Biochemist: The target is NirD, the small subunit of nitrite reductase, from Actinomycetes.

Target sequence: MTLTADNPTLVDLAWTDVCSLTDLEPEWGEAALLDGRQLAVFRLWDDQVVITSNLDPRTGSAVISRGIVGTRSGCPTVASPLHKESYSLITGECFGNPDLRLQIYLARVVAGRVQVAL

Starting nanobody, numbered sequentially along the chain: QVQLVETGGGLVQAGGSLRLSCAASGNSISKMNMGWYRQAPGKQRELVAAIDVRGSTDYADSVQGRFTISRDNAKNAVYLQMNSLTPEDTAVYFCNAIAPLTGGLSGYEPYWGQGTQVTVSS

Backbone model:
């Protein structure tokens, strides 16, 4: 899915407040529980925020927030701490395993607040 | 939004060199990770070389030592110097950008050029 200026549903999305941007360490993930969903919230070096499911697609364990943030083939990634699968923080696809996908949520930063659309 | 246009492809003899250029417009590439990918007929698109916003590079094993990616943010362009070409390098080469989202959103989005053909003859 391509997120562009002509995405007509952005105005209608229900945004849930997560945290302040300054609550996050650069290049580090934090877990959040929102509306019964366990999320992983990443602040990257350029202050972009990516929000994923905290559930490891392989095992179902809530550990993705403890994953290692990196770059692979120019793509920002997170590596699961359990089996070292590397997931695109753009699409959620697992490098080298097409059966695994990490859910990625829409995120925004408004007035210093990190928000997610669930 | 960024538009990417590749140039510099063509026909070259094995052992020869080519330099590909990717001109970006519509936005600055200074905050984007940039890359070159290629696709030969009947094969999947594969990474050739990538260069991040800090200038750190990554290369496919098959091109390491022969190809060099570079960026010139002032000219809003990315380059691929290809030396010691072989017929196995024959493919369409695509420029790629991974850009921060805009419009209040946080995250990243990929952009692709239309590609330029490189044909290496024996």
């Amino acid at each position: 899915m391509t997120l562009t200026a002509d995405n007509p549903t952005l105005v209608d999305l229900a945004w849930t407040d997560v945290c302040s941007l300054t609550d996050l360490e650069p290049e580090w993930g934090e877990a959040a529980l929102l509306d019964g969903r366990q999320l992983a919230v990443f602040r990257l070096w350029d202050d972009q925020v990516v929000i994923t499911s905290n559930l490891d697609p392989r095992t179902g364990s809530a550990v993705i927030s403890r994953g290692i943030v990196g770059t692979r083939s120019g793509c920002p990634t997170v590596a699961s701490p359990l089996h070292k699968e590397s997931y695109s923080l753009i699409t959620g696809e697992c490098f080298g395993n097409p059966d695994l996908r990490l859910q990625i949520y829409l995120a925004r930063v408004v007035a210093g607040r990190v928000q997610v659309a669930l | 939004q960024v538009q990417l246009v590749e140039t510099g492809g063509g026909l070259v003899q094995a052992g020869g060199s080519l330099r590909l250029s990717c001109a970006a417009s519509g936005n600055s590439i200074s905050k984007m990770n940039m890359g070159w990918y290629r696709q030969a007929p009947g094969k999947q698109r594969e990474l050739v070389a990538a260069i991040d916003v800090r200038g750190s590079t990554d290369y496919a094993d098959s091109v390491q030592g022969r190809f060099t990616i570079s960026r010139d943010n002032a000219k809003n362009a990315v380059y691929l110097q290809m030396n010691s070409l072989t017929p196995e390098d024959t493919a369409v080469y695509f420029c790629n950008a991974i850009a921060p989202l805009t419009g209040g959103l946080s995250g990243y989005e990929p952009y692709w050029g239309q590609g330029t053909q490189v044909t290496v003859s024996s």

Structural biologist: All structures and binding effects here are model predictions, so experiments might show something different.

Biochemist: The first step is Ile98Val+Ser106Leu, both in the nanobody's CDR3 loop. What happens?

Structural biologist: Predicted binding is far weaker, and the starting design remains the current lead. Ile98 normally rests against target Cys75 and Ile90, while Ser106 hydrogen-bonds to target Gln48 and the Val49 backbone. The variant has no reliable placement, and either replacement could be responsible.

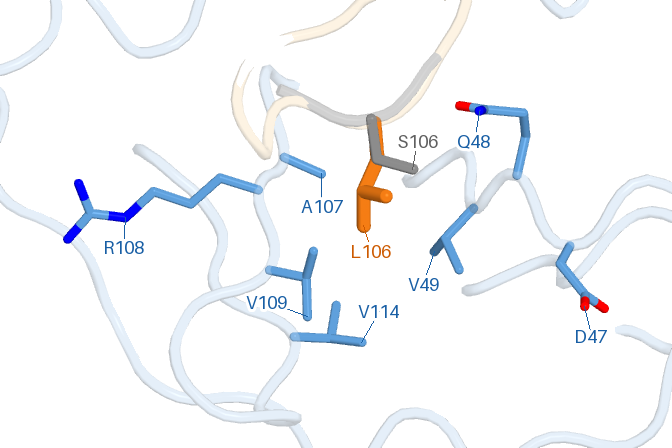
Ser106Leu near target Gln48, Val49 and Arg108, with the old side chain gray, the new one orange and target residues blue. These views use one predicted model apiece and draw its polar contacts as dashes; the text follows the consensus of the predictions, so the two can differ.

Biochemist: What about Ile98Leu alone?

Structural biologist: Predicted binding is much weaker, with no dependable pose. Leucine is as large and hydrophobic as isoleucine but branches farther from the backbone, so the fit against target Cys75 and Ile90 may depend on shape.

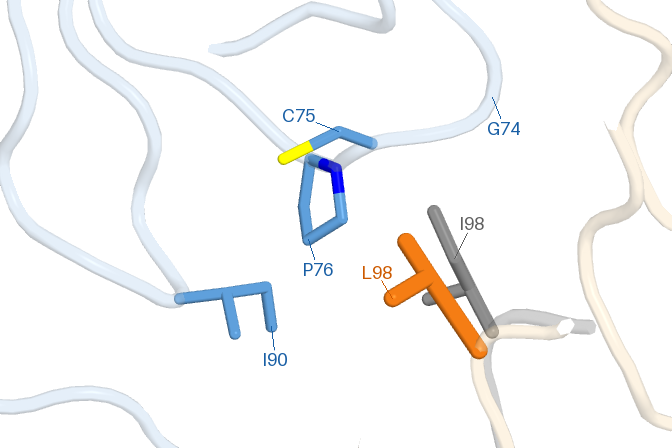
Ile98Leu beside target Gly74, Cys75, Pro76 and Ile90.

Biochemist: And Gly107Val, also in CDR3?

Structural biologist: It gives far weaker predicted binding. The backbone of Gly107 hydrogen-bonds to target Gln48, whereas the valine variant cannot be placed with confidence. A branched side chain may crowd this close approach to the target's strand.

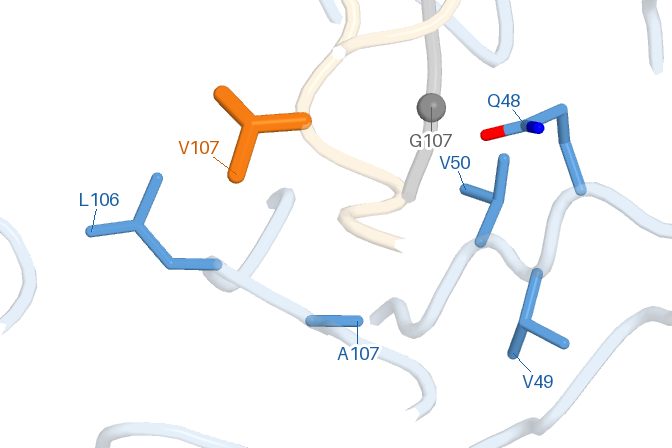
Gly107Val near target Gln48, Val49 and Val50.

Biochemist: How does Gly107Asp compare with the current lead?

Structural biologist: Predicted binding is again much weaker, and the pose is uncertain. Since hydrophobic and charged side chains both fare poorly, the approach to target Gln48 probably depends on glycine's small size or backbone freedom.

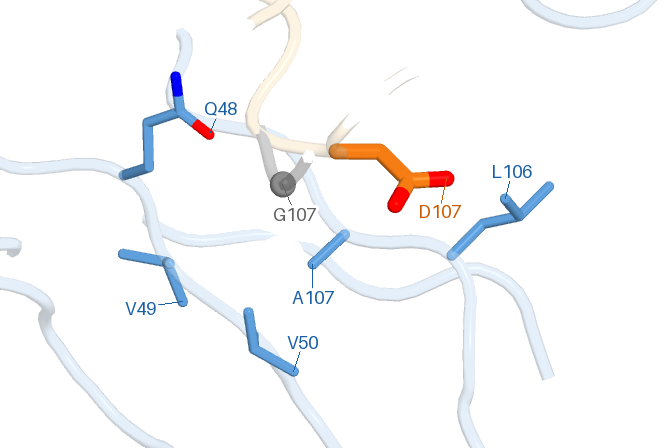
Gly107Asp near target Gln48, Val49 and Val50.

Biochemist: What does Ser106Val do?

Structural biologist: It makes predicted binding far weaker. No trustworthy pose emerges, but valine lacks the hydroxyl that lets serine form side-chain hydrogen bonds beside target Gln48 and Val49. Its branching could also disturb the backbone pairing with target Ala107.

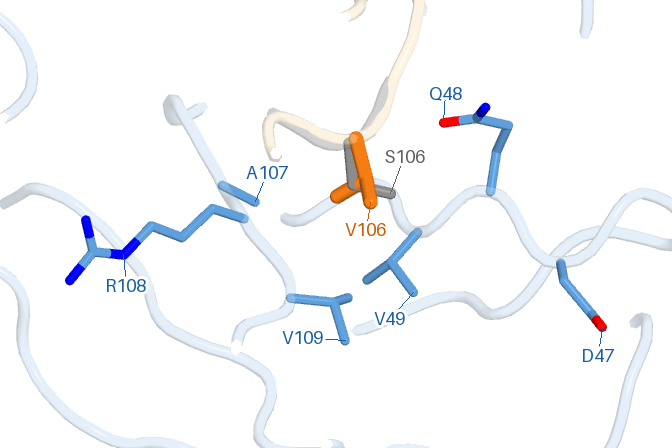
Ser106Val among target Gln48, Val49, Ala107 and Arg108.

Biochemist: Next is Pro110Glu, toward the end of CDR3.

Structural biologist: Predicted binding is stronger, and this becomes the current lead. Glutamate lies against target Ile90 just as proline does, while the binder's Tyr108 loses touch with target Val50. These contacts don't explain the gain, though removing proline's ring might let the loop settle more comfortably.

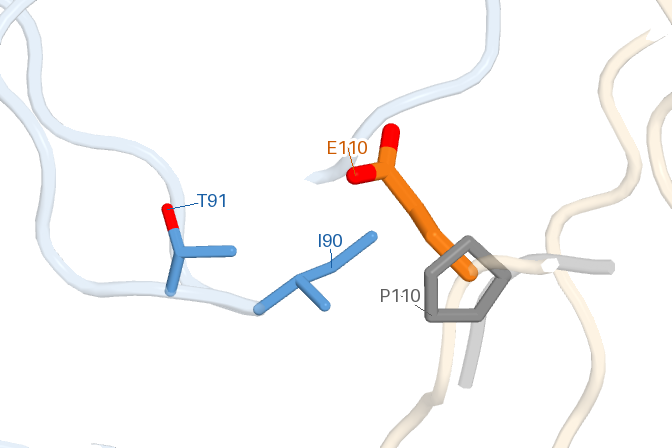
Pro110Glu beside target Ile90 and Thr91.

Biochemist: With Glu110 in place, how does Ser106Leu fare?

Structural biologist: Predicted binding is weaker, so serine stays. Leucine keeps the backbone pairing with target Ala107 and reaches target Val109 and Val114, but gives up the hydrogen bonds to Gln48 and Val49. Nearby, binder Gly104 gains a backbone bond to target Val109, and binder Leu105 leaves target Trp15. The added hydrophobic contact apparently cannot make up for the losses.

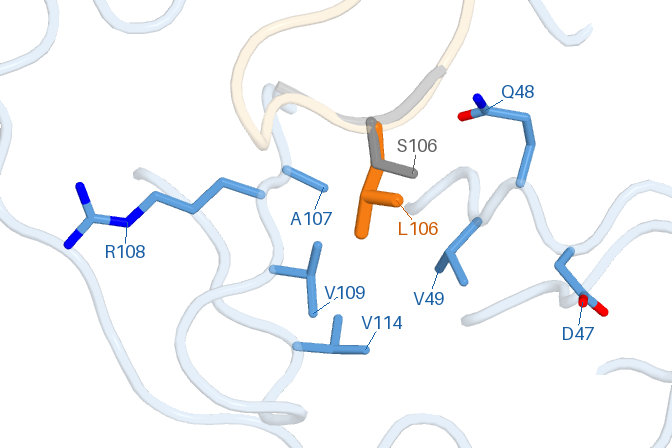
Ser106Leu among target Gln48, Val49, Ala107, Val109 and Val114.

Biochemist: What comes of Leu105Gln+Tyr108Ile, both in CDR3?

Structural biologist: The pair makes predicted binding much weaker. In the current lead, Leu105 sits against target Leu10 and Trp15, and Tyr108 nestles among target Leu44, Gln48, Pro76 and Ile90 while hydrogen-bonding to Asp46. The variant has no convincing pose. Adding polarity at one hydrophobic patch or removing the ring from the other could each be costly.

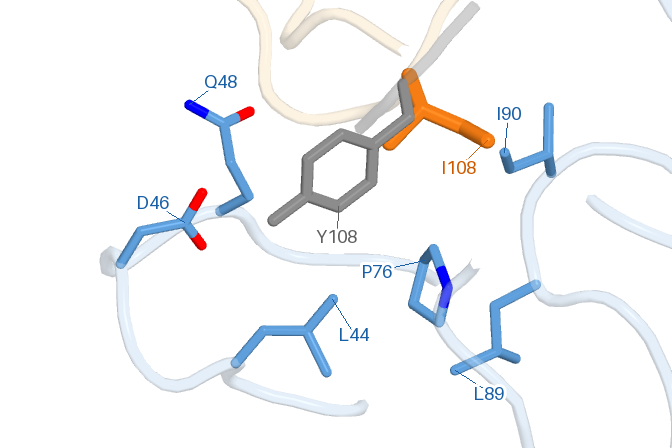
Tyr108Ile, with the variant laid onto the earlier design's pose, near target Leu44, Asp46, Pro76 and Ile90.

Biochemist: And Tyr108Ala by itself?

Structural biologist: Far weaker binding is predicted, without a reliable pose. A methyl group cannot span the surface from target Leu44 to Ile90, which suggests that the large side chain at binder position 108 is an anchor.

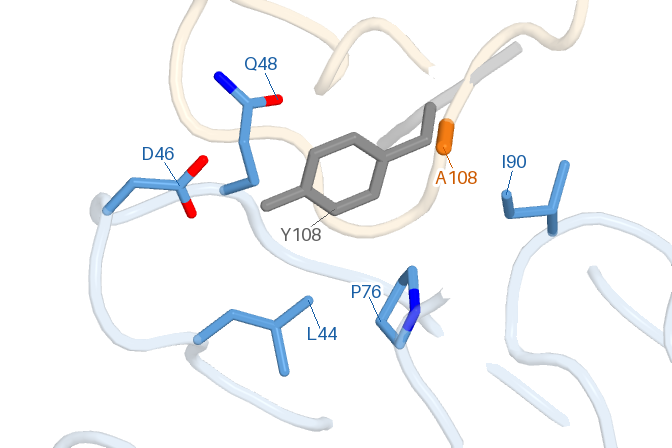
Tyr108Ala, with the variant laid onto the earlier design's pose, near target Leu44, Gln48, Pro76 and Ile90.

Biochemist: What about Val53Ile+Gly104Glu, in CDR2 and CDR3 respectively?

Structural biologist: Together they give stronger predicted binding, and both enter the current lead. Where glycine only grazes the target, Glu104 forms a salt bridge with its Arg108, pairs backbones with Val109 and touches Val110. Ile53 does not steadily keep valine's contact with target Trp45. Elsewhere, binder Asp58 and the Leu101 backbone gain hydrogen bonds to target Ser73 and Gln48, respectively. The charge pairing looks helpful, but this step cannot separate the replacements.

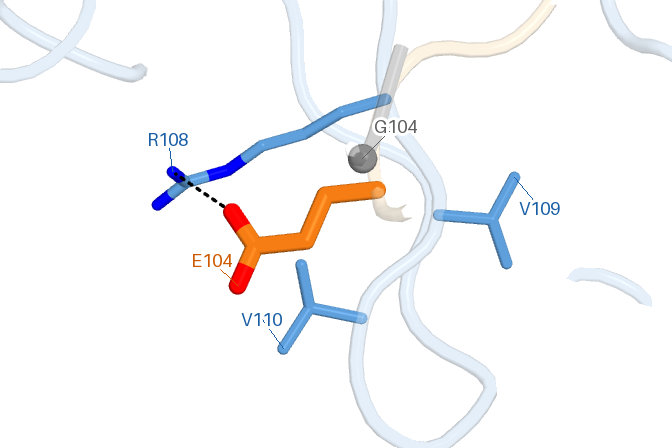
Gly104Glu beside target Arg108, Val109 and Val110.

Biochemist: The next step combines CDR1 and CDR3, with Asn33Val+Tyr108Gln.

Structural biologist: Predicted binding becomes far weaker, and no pose is dependable. Valine cannot reproduce an asparagine side-chain hydrogen bond, and Asn33 bonds to the backbone of target Gly74. Glutamine offers no aromatic face to target Leu44, Pro76 and Ile90. Either loss might matter.

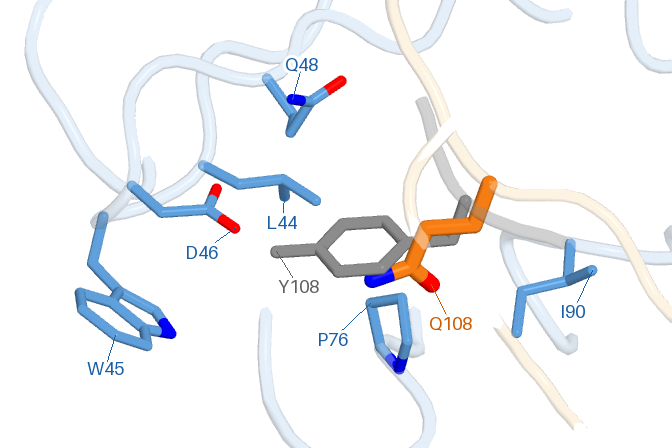
Tyr108Gln among target Leu44, Asp46, Gln48, Pro76 and Ile90.

Biochemist: What does Ile98Leu do in the current lead?

Structural biologist: Here too, predicted binding is much weaker. This time there is a pose, in which leucine still meets target Cys75 and Ile90, and binder Leu105 adds contact with target Leu3. The contacts don't account for the drop, but the same result in two backgrounds suggests that isoleucine's shape matters.

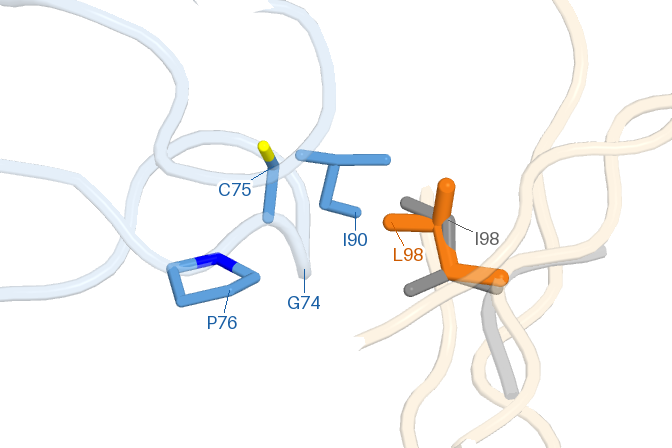
Ile98Leu against target Gly74, Cys75, Pro76 and Ile90.

Biochemist: And Leu101Ile, in CDR3?

Structural biologist: Predicted binding is about the same, and leucine is kept. The backbone hydrogen bond to target Gln48 fades to a glancing contact, and binder Glu104 leaves target Val110. Neither interaction seems essential.

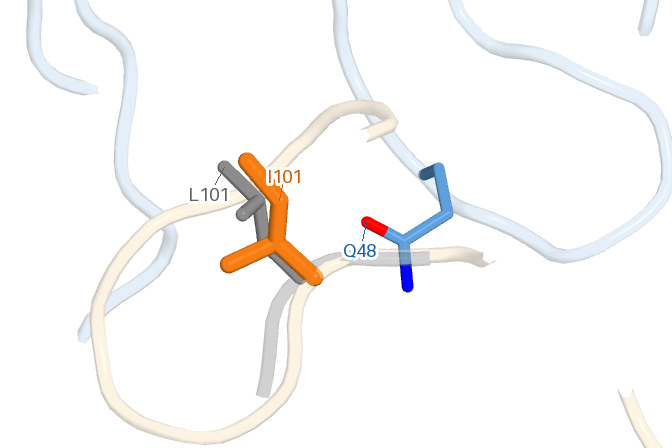
Leu101Ile near target Gln48.

Biochemist: What happens with Tyr108Phe?

Structural biologist: Stronger binding is predicted, making this the current lead. Removing the hydroxyl costs the hydrogen bond to target Asp46, but the ring keeps its other neighbors and adds target Trp45. Binder Lys31 now forms a salt bridge with that Asp46 and a backbone hydrogen bond to Trp45. The binder's Asp58 and Leu101 lose their hydrogen bonds, and its Ile98 leaves target Cys75. My inference is that the ring is what this largely hydrophobic site needs, while lysine is a better partner for the aspartate.

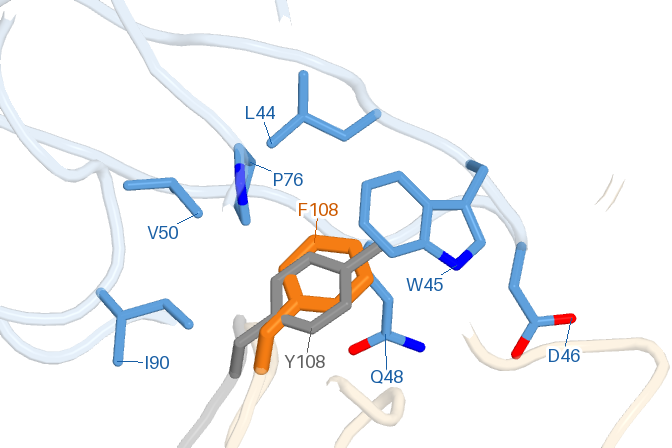
Tyr108Phe among target Leu44, Trp45, Asp46, Gln48, Pro76 and Ile90.

Biochemist: How about Leu105Ile?

Structural biologist: It leaves predicted binding essentially unchanged, so Leu105 stays. Isoleucine retains contact with target Trp15 and Leu106 but not Leu10. This hydrophobic patch appears to accept either shape.

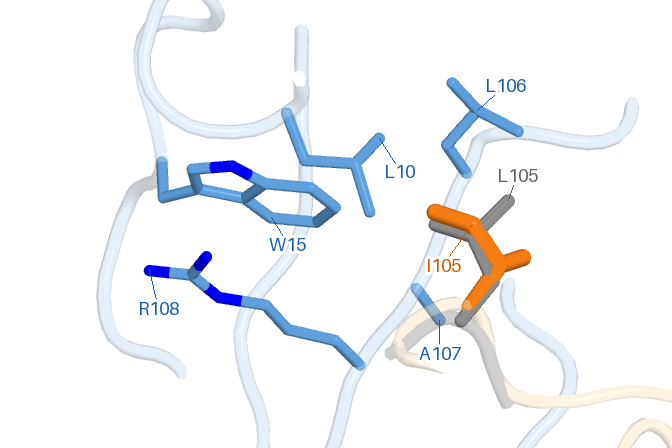
Leu105Ile near target Leu10, Trp15 and Leu106.

Biochemist: What is the result of Leu101Phe+Ser106Arg?

Structural biologist: Predicted binding is far weaker. Phe101 only brushes target Gln48, like the leucine it replaces. Arg106 keeps the backbone pairing with target Ala107 but trades serine's hydrogen bonds to Gln48 and Val49 for one to the Asp47 backbone. Binder residues 104 and 107 gain backbone bonds, while binder Ile98 and Pro100 lose target Gly74 and Asp46, respectively. Arginine is the likelier cause, given the other results at 106, although it isn't isolated here.

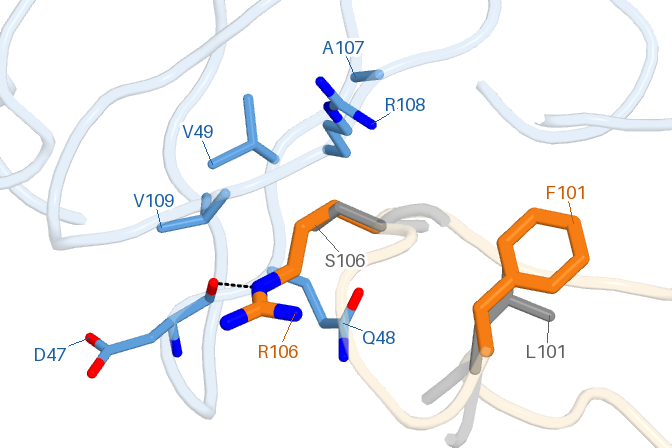
Leu101Phe+Ser106Arg, with target Asp47, Gln48, Val49 and Arg108.

Biochemist: And Pro100Ala+Phe108Ala, both in CDR3?

Structural biologist: Much weaker binding is predicted, and the variant finds no convincing placement. Pro100 normally leans on target Asp46 and Gln48, while Phe108 covers the patch around target Leu44 and Ile90. Losing the aromatic ring could suffice, as Tyr108Ala suggests, so proline's own contribution is unresolved.

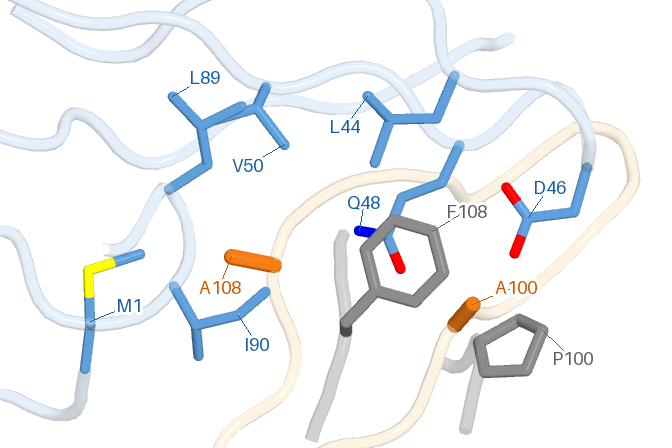
Pro100Ala+Phe108Ala, with target Leu44, Asp46, Gln48 and Ile90.

Biochemist: What about Glu104Gly, which restores the original residue?

Structural biologist: Predicted binding hardly changes, and glutamate is retained. In the current lead, Glu104 rests against target Leu10 and no longer shows the salt bridge, while glycine just skims target Ala5 and Arg108. Glutamate therefore seems dispensable here. That casts doubt on its role in the earlier gain, without proving that Ile53 is responsible.

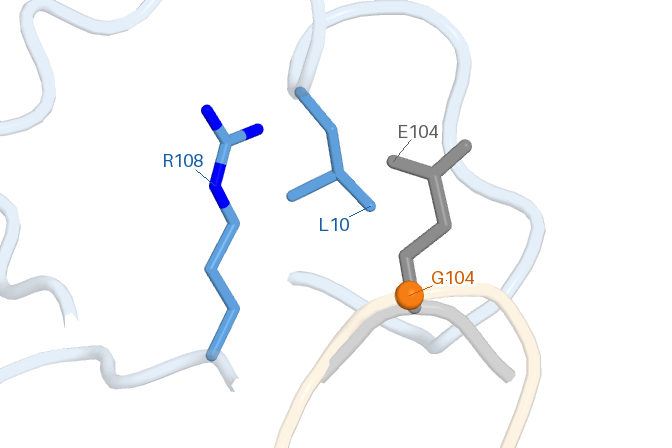
Glu104Gly near target Leu10 and Arg108.

Biochemist: Which design is best overall?

Structural biologist: The one carrying Val53Ile+Gly104Glu+Tyr108Phe+Pro110Glu. Its predicted binding is far stronger than the starting nanobody's, and its interface is modelled with confidence.

Final sequence: QVQLVETGGGLVQAGGSLRLSCAASGNSISKMNMGWYRQAPGKQRELVAAIDIRGSTDYADSVQGRFTISRDNAKNAVYLQMNSLTPEDTAVYFCNAIAPLTGELSGFEEYWGQGTQVTVSS

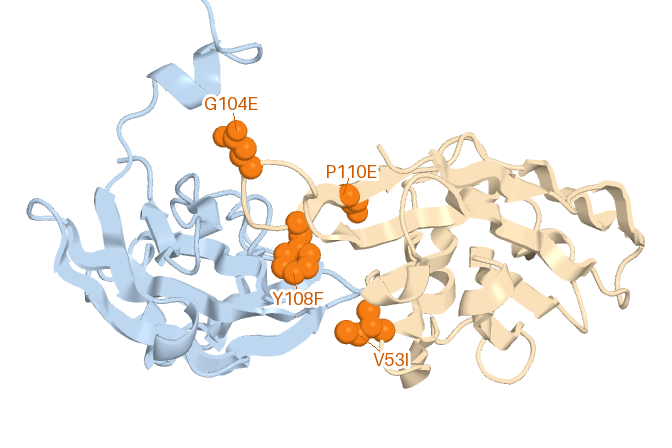
The whole final complex, with the target pale blue, the binder pale orange and side chains that differ from the start as orange spheres.

Biochemist: So what does this target want from a binder?

Structural biologist: The predictions favor a CDR3 that fits closely against the target's strands. Binder position 106 suits a small hydrogen-bonding serine beside target Gln48 and Val49, and 107 suits glycine. Position 108 calls for an aromatic ring, preferably phenylalanine, against target Leu44, Trp45, Pro76 and Ile90. Position 98 favors isoleucine, next to target Ile90.

Around that core, binder position 105 accepts leucine or isoleucine against target Trp15, and 110 does better with glutamate than proline. Binder Lys31 pairs with target Asp46, Asn33 bonds to target Gly74, and Ile53 meets target Trp45 in the final model, though none is tested alone. Positions 101 and 104 tolerate the single replacements tried.

The predictions argue against larger side chains at 106 or 107, losing the ring at 108, and even the conservative change to leucine at 98.